# Side-chain chemistry at a nanobody interface with an MmcQ/YjbR protein

A surface that mixes glutamates with leucines and aromatic residues poses a chemical problem: a binder must cover the nonpolar patches without stripping water from carboxylates it cannot pair. The site considered here, a largely helical face of an MmcQ/YjbR family DNA-binding protein from Paenibacillus, is of this kind, and the binder is a 124-residue nanobody. All structures, like all gains, losses and neutral effects, are computational estimates rather than measurements.

Target sequence: MNIAEARAIALALPGTEETDHGGKPSFRVNGKIFAIIQADGRTLTVKTTKEERALLASAKPETYGVPEGFAHLSYMHVRVETAEAGQVRELIEAAWGWVAPKKAVRAYFER

Starting nanobody: QVQLQESGGGLVQAGESLRLSCAASGGTFVIRIMGWFRQAPGKEREFVASIREYTKIAYAMDFVKGRFTISRDNSKNTLYLQMNSLKPEDTAVYYCAAGYIPRNFGSAESYQYWGQGTQVTVSS

Co-folded model of the target and the binder:
Amino acid sequence: MNIAEARAIALALPGTEETDHGGKPSFRVNGKIFAIIQADGRTLTVKTTKEERALLASAKPETYGVPEGFAHLSYMHVRVETAEAGQVRELIEAAWGWVAPKKAVRAYFER
Amino acid sequence: QVQLQESGGGLVQAGESLRLSCAASGGTFVIRIMGWFRQAPGKEREFVASIREYTKIAYAMDFVKGRFTISRDNSKNTLYLQMNSLKPEDTAVYYCAAGYIPRNFGSAESYQYWGQGTQVTVSS
């Protein structure tokens, strides 16, 4: 998967707005960030859990990583070029689901 | 609507094994996580294990680690729980659960669909 495909997945999620965050594209619902495209244009940072991040970073460290200096925040770096496309989509949808209204989440997945 | 059907429960002796199955059917709903909960007589329902669709990340409680293995066949929308080295304290009704957002995979509120349960009885 490339970064443009990952961006398209994020933007297809209900209520998503793309905005600037420190010179980086960010994806938000109700002003809350769930994903950021990093400056290399190949890394997507997604909201997750510290437990999930630890498991993925251990299993596939070339793809999944802990943001340097931000281990205390529940975000994970994803190198989209080396990630399995279904995994990237699942992670983007889960990140969005953390911040989206419950009704929107239900409507999206029950469509 | 998603329907979940458990099978594979029964009566076994301590130390024996069982394999539970859960078939998902009945809709076009997206399922991102499936899991097992259990409820022993007189106790609260408790989380056993869950697994994500694509990342295959599996979460399991400490009380079953090394004995139970969760797996999922996405092509058949079927969830499995292989239960080895069964103990009398594993006696419970086992429920299959499915959901689309794993906010807290150990919490029942993260799962939108539930089966009727299958009884597992482990005699000493």

Numbering is sequential along each chain and follows no antibody scheme. Each step makes substitutions in the current lead, initially the starting nanobody, and is judged against it. The lead changes only where stated.

## Step 1. R52K

Incorporating R52K is predicted to reduce affinity. In CDR2, the binder's R52 forms salt bridges with target E52 and E90. Lysine keeps the charge but lacks the broad guanidinium group that can span carboxylates. The variant cannot be placed reliably on the target, so this explanation remains tentative.

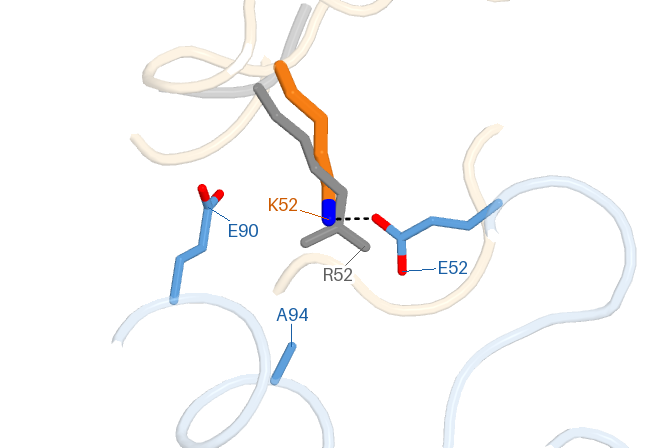
R52K near target E52, E90 and A94, with the old side chain gray, the new one orange and target residues blue. Each close-up shows one of several predicted models, with close polar atoms joined by dashes; the text follows the consensus of the predictions, so the two can differ.

## Step 2. Q112D

The Q112D variant loses predicted affinity. The binder's Q112, in CDR3, has no persistent contact with the target, and the aspartate variant yields no dependable binding geometry. The contacts leave this loss unexplained.

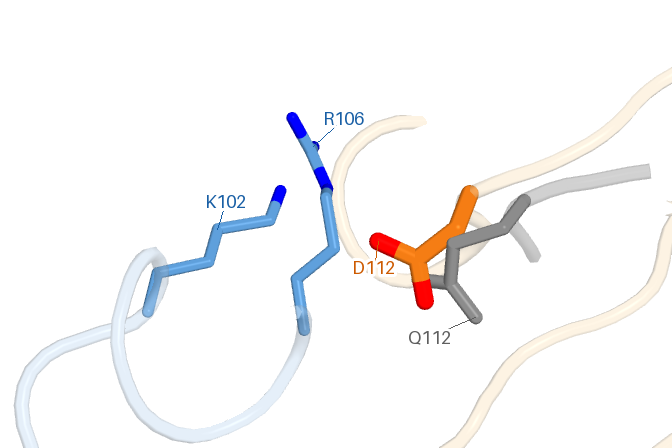
Q112D with target K102 and R106.

## Step 3. V30S/R52K/R103K

V30S/R52K/R103K is expected to raise affinity greatly, and becomes the current lead. In CDR1, S30 still rests against target F109 but gives up valine's backbone hydrogen bond, while the binder's F29 gains contact with target R111. Binder K52 keeps a salt bridge only to target E52. In CDR3, K103 hydrogen-bonds to the backbone of target W98, where arginine reached G97 and A100. Since R52K alone is unfavorable, either its partners outweigh it or its effect depends on them.

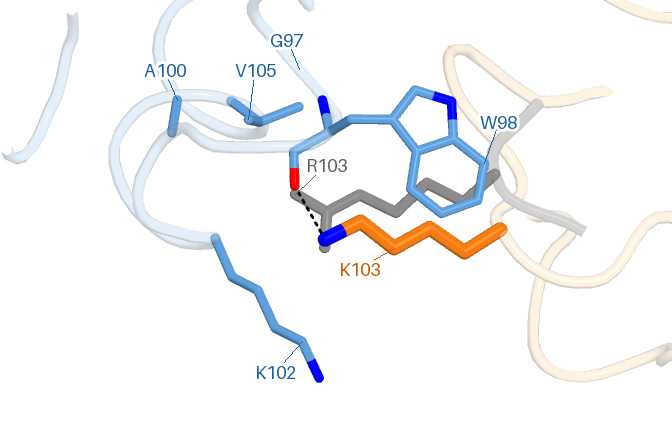
R103K with target G97, W98, A100, K102 and V105.

## Step 4. I101F

On this prediction, I101F would make binding stronger, and it is carried forward. The CDR3 isoleucine touches target G97 and F109, whereas phenylalanine lies across A94, G97, W98 and V105. Small residues such as alanine and glycine leave a hollow on a helix, which the flat ring probably fills more completely.

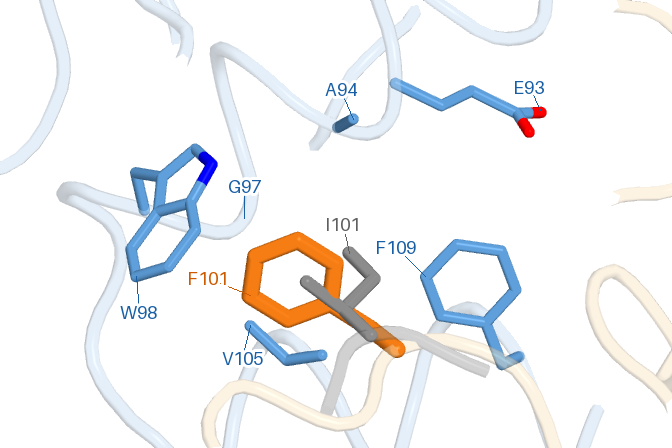
I101F with target A94, G97, W98, V105 and F109.

## Step 5. Y54R/I57L/F101V

With Y54R/I57L/F101V, the nanobody is predicted to bind much more loosely. In CDR2, R54 gains salt bridges to target E84 and E90, and L57 trades target E52 for L55. However, V101 withdraws from target A94, W98 and V105, and the binder's F29 loses its packing. The new ion pairs apparently cannot repay the lost nonpolar contact.

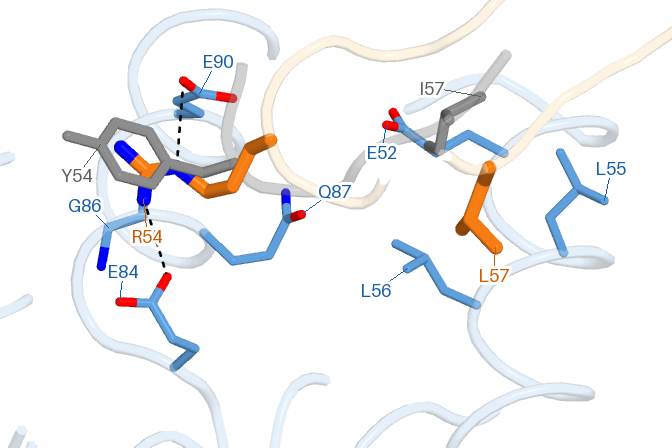
Y54R and I57L with target E52, L55, L56, E84 and E90.

## Step 6. G106R

Incorporating G106R should not appreciably alter predicted affinity, and it is not retained. The CDR3 glycine makes no lasting contact, while arginine reaches target E51. The cost of desolvating and ordering a long side chain may cancel the benefit of this salt bridge.

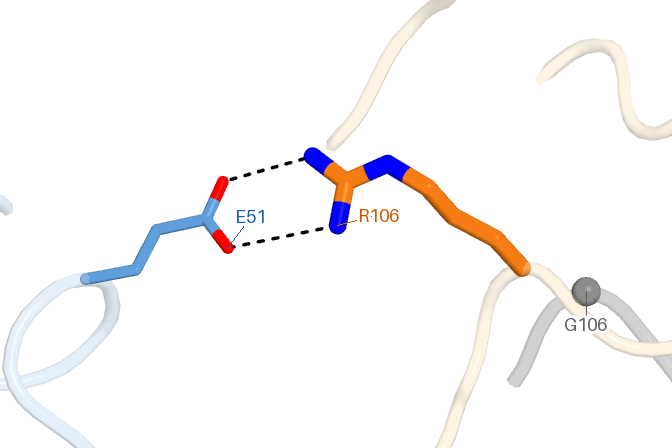
G106R with target E51.

## Step 7. K52R/Y59K

The K52R/Y59K variant loses affinity in the model. Binder R52 reproduces lysine's contacts with target E52 and E90. Binder K59, in CDR2, forms a salt bridge with target E51 but surrenders tyrosine's packing and hydrogen bond with E52. That exchange is a plausible cause, although the substitutions cannot be separated.

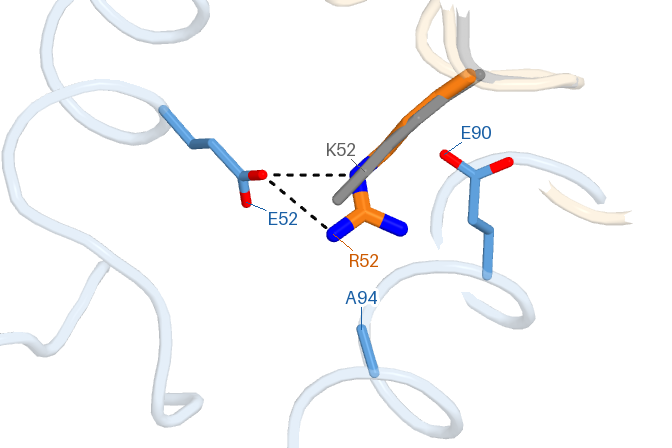
K52R with target E52, E90 and A94.

## Step 8. F29E/Y100R

F29E/Y100R is expected to lower affinity sharply. The binder's F29 covers target Y108, F109 and R111, and glutamate keeps none of these contacts. In CDR3, R100 hydrogen-bonds to the backbone of that same segment but abandons tyrosine's packing against target V105, R106 and E110. Charged groups seem poor replacements for rings at this end of the site.

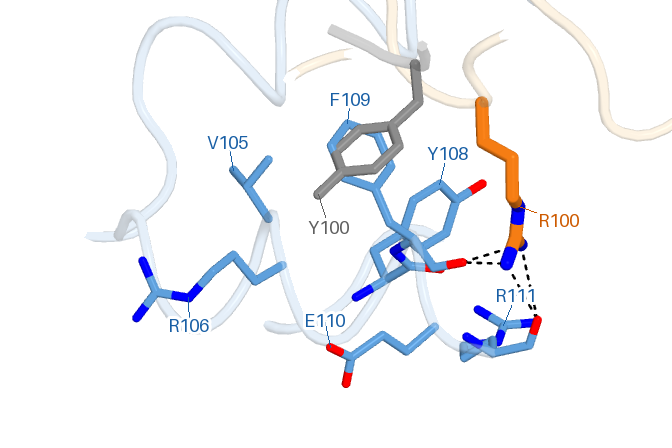
Y100R with target V105, R106 and Y108 to R111.

## Step 9. F29D/I57V/Q112E

On this prediction, F29D/I57V/Q112E would make binding far weaker. Binder D29 disengages, as glutamate did, and V57 shifts from target E52 to L55. Binder E112 loses glutamine's marginal contact with target E110, a like charge. Removal of the CDR1 ring, shared with step 8, is a likely contributor.

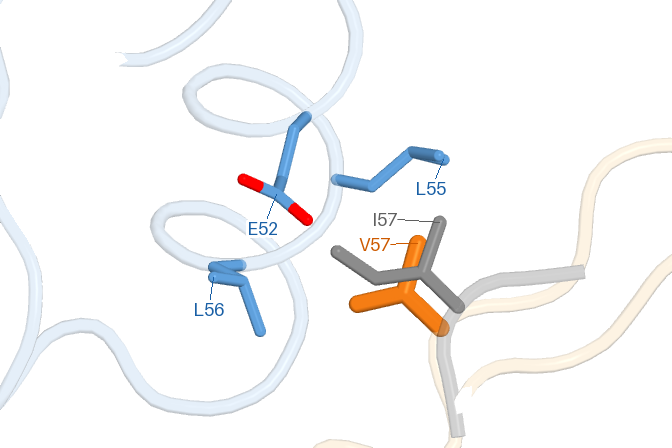
I57V with target E52, L55 and L56.

## Step 10. S30V

With S30V, the nanobody is modelled as binding much more loosely. Serine hydrogen-bonds to the backbone of target F109, whereas valine only grazes F109 and R111, and the neighboring binder F29 loses target Y108 and R111. The branched side chain may disturb the seating of CDR1. This isolated reversion suggests that serine contributes to the gain in step 3.

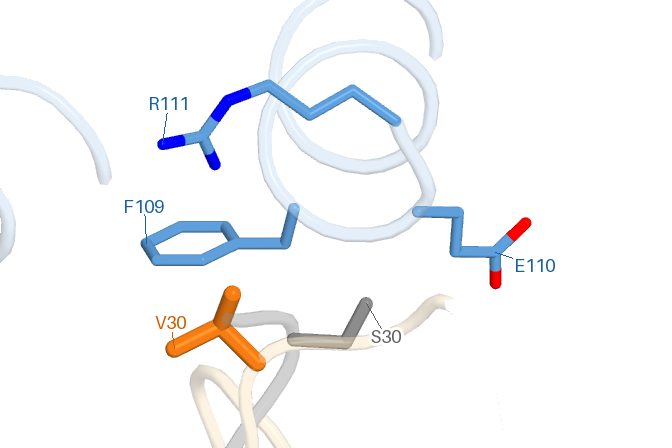
S30V with target F109, E110 and R111.

## Step 11. F29Y/Y59F/F101T

Incorporating F29Y/Y59F/F101T is predicted to reduce affinity. Binder Y29 exchanges its packing for a hydrogen bond to the backbone of target R111. Lacking a hydroxyl, binder F59 moves from target E52 to E51 and L55. The small, polar T101 touches target E93, A94 and F109 but leaves G97, W98 and V105. Any of these changes could contribute.

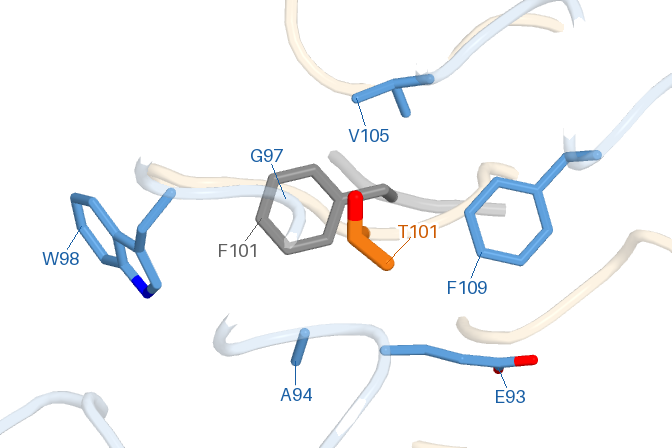
F101T with target E93, A94, G97, W98, V105 and F109.

## Step 12. Y54F/I57L

The Y54F/I57L variant loses much of its predicted affinity. Binder F54 preserves tyrosine's contacts with target G86, Q87 and E90, while L57 trades target L56 for L55. The binder's E53 loses a backbone hydrogen bond to target E90, and CDR1 loosens. These modest changes do not readily explain so large an effect.

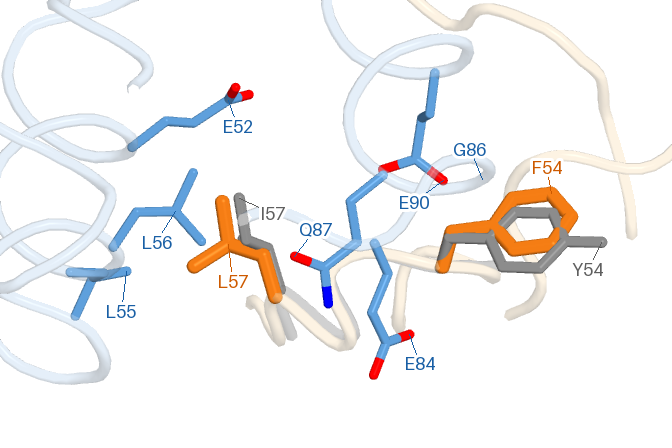
Y54F and I57L with target E52, L55, L56, G86, Q87 and E90.

## Step 13. K52R/Y59W/K103L

K52R/Y59W/K103L is expected to lower affinity substantially. Binder R52 keeps lysine's contacts, and L103 still lies against target W98, though without a charge. Binder W59 forfeits tyrosine's hold on target E52 and finds no other partner. This is the clearest structural loss, but its share of the effect is unknown.

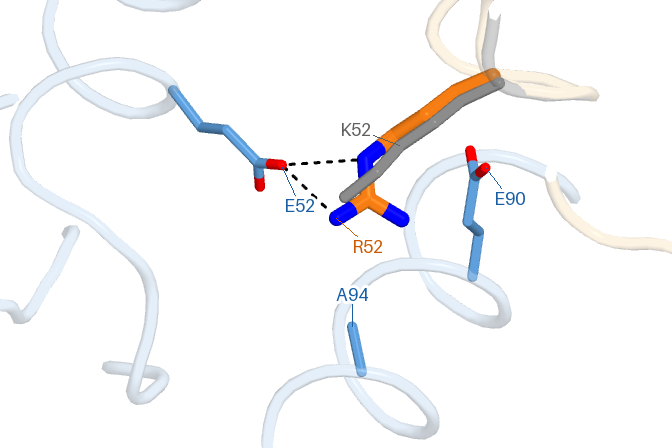
K52R with target E52, E90 and A94.

## Step 14. K52E/T55A/Y100G

On this prediction, K52E/T55A/Y100G would make binding far weaker, and no credible complex emerges. In the lead, binder K52 pairs with target E52, so charge reversal should bring repulsion. Alanine cannot supply the hydrogen bond from the binder's T55 side chain to target E90, and glycine removes the ring covering target V105, R106, F109 and E110.

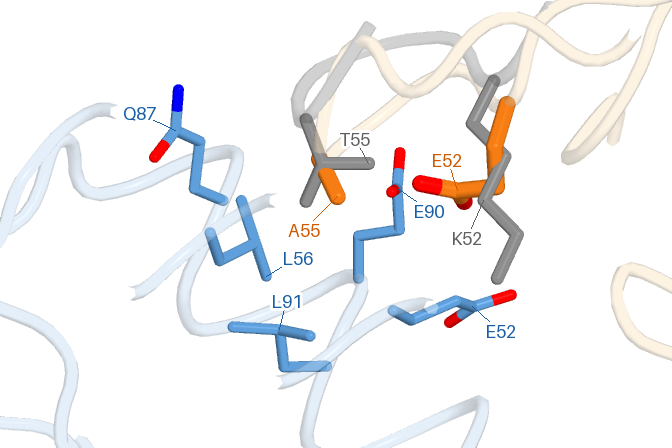
T55A and K52E laid onto the lead's pose, with target E52, L56, Q87, E90 and L91.

## Step 15. K52Y/T55S/Y59D

With K52Y/T55S/Y59D, the nanobody is predicted to bind much more loosely, and its placement is uncertain. The binder loses a positive charge and gains a negative one where it faced target E52. Serine keeps threonine's hydroxyl but lacks the methyl that probably aids packing against target L56 and L91.

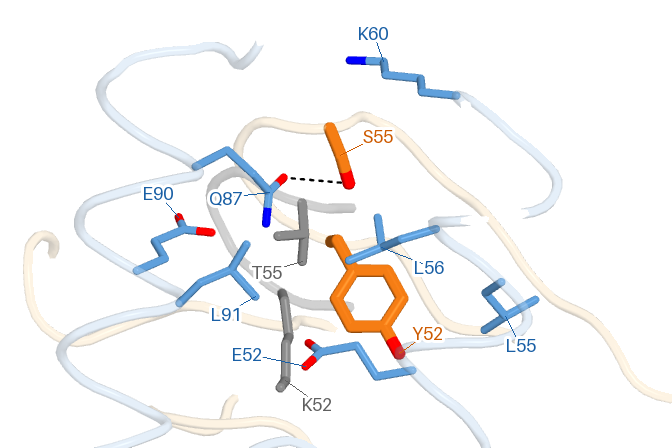
T55S and K52Y with target E52, L56, Q87, E90 and L91.

## Step 16. I57V

Incorporating I57V is predicted to leave affinity essentially unchanged, and the lead stands. The shorter side chain releases target E52 but keeps L56. Some CDR1 contacts also lapse, including the S30 hydrogen bond, so that bond alone is unlikely to explain step 10. The result also points to the acidic substitutions as the main liability in step 9.

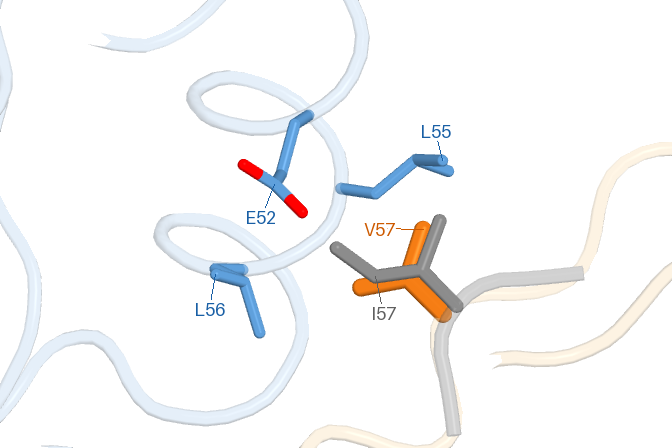
I57V with target E52, L55 and L56.

## Step 17. Y54R/F101I

The Y54R/F101I variant loses a great deal of predicted affinity. Binder R54 forms a salt bridge with target E90 but leaves G86 and Q87, while I101 gives up target W98 and V105. Step 4 indicates that isoleucine accounts for part of the loss, and arginine may add to it.

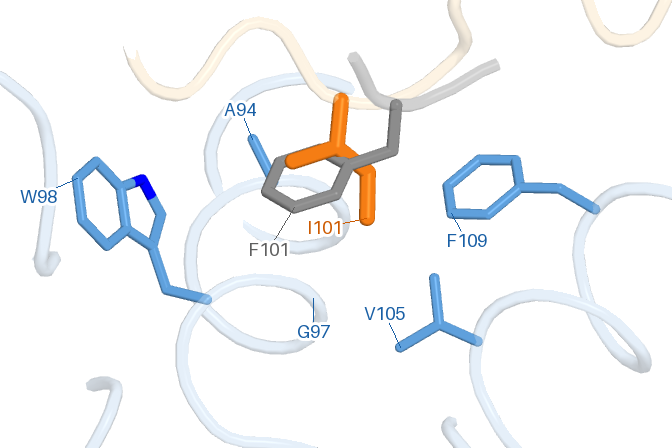
F101I with target A94, G97, W98, V105 and F109.

## Step 18. Y54E

Y54E is expected to lower affinity severely, leaving no well-defined complex. The binder's tyrosine lies against target G86, Q87 and E90. Glutamate removes that ring and would place a carboxylate near target E90, so lost packing and repulsion probably act together.

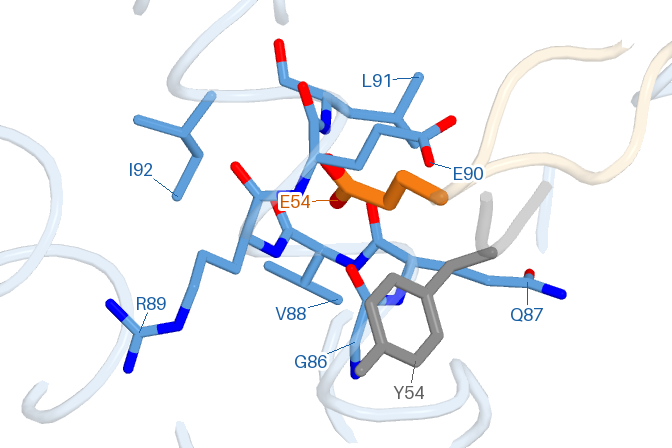
Y54E laid onto the lead's pose, with target G86 to I92.

## Step 19. F29W/P102A

On this prediction, F29W/P102A would make binding stronger, and it becomes the current lead. Binder W29 covers target Y108, F109 and R111, as phenylalanine did, but with a larger ring. Neither proline nor alanine at CDR3 position 102 steadily touches the target, although the adjacent K103 gains a hydrogen bond to the backbone of target W98. The S30 hydrogen bond disappears. Broader packing, a freer loop or both may be responsible.

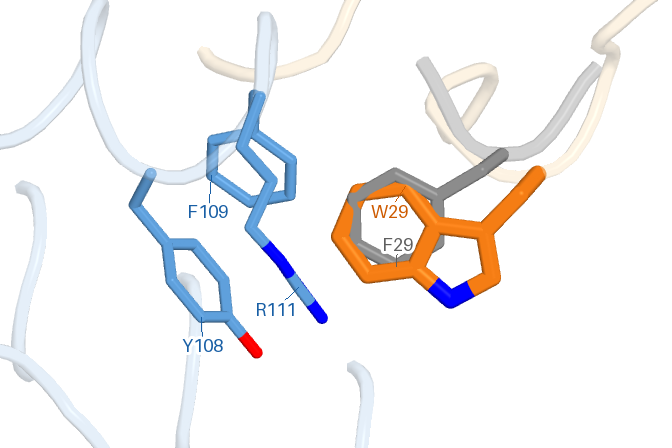
F29W with target Y108, F109 and R111.

## What the target asks of a binder

The best design carries F29W/V30S/R52K/I101F/P102A/R103K. It has a confidently modelled interface and is predicted to bind far better than the starting nanobody.

Final sequence: QVQLQESGGGLVQAGESLRLSCAASGGTWSIRIMGWFRQAPGKEREFVASIKEYTKIAYAMDFVKGRFTISRDNSKNTLYLQMNSLKPEDTAVYYCAAGYFAKNFGSAESYQYWGQGTQVTVSS

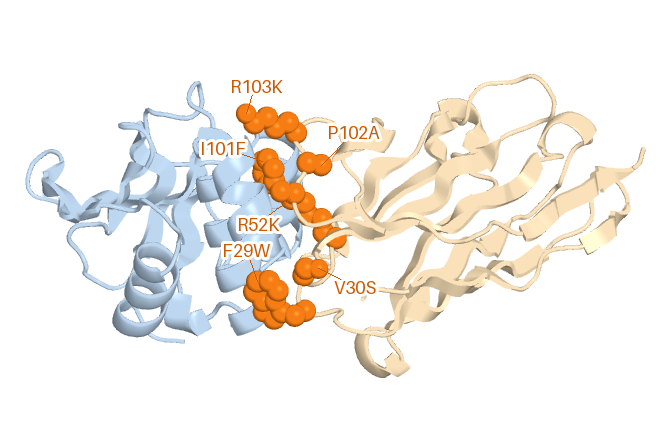
The final complex, with the target pale blue, the binder pale orange and side chains that differ from the start as orange spheres.

The predictions favor aromatic coverage of the target's C-terminal region: tryptophan or phenylalanine at binder position 29 against Y108, F109 and R111, tyrosine at 100 over V105 to E110, and phenylalanine at 101 across A94, G97, W98 and V105. Serine is preferred to valine at binder position 30, and the binder's K103 meets target W98.

Along the acidic stretch, they favor keeping the binder's R32 opposite target E93 and a positive residue at 52 opposite target E52, with lysine versus arginine depending on context. Binder Y54 and T55 hold the region around target E90, Y59 hydrogen-bonds to target E52, and isoleucine or valine at 57 covers target L56. Several of these preferences rest on combined substitutions, and R32 is never varied.

The predictions disfavor aspartate at binder position 112 and glutamate at 54 and, less certainly, acids at 29, 52 and 59. They also disfavor shrinking position 101 or exchanging an interface ring for a salt bridge. Despite the many glutamates on this site, an added ion pair brings no predicted gain by itself.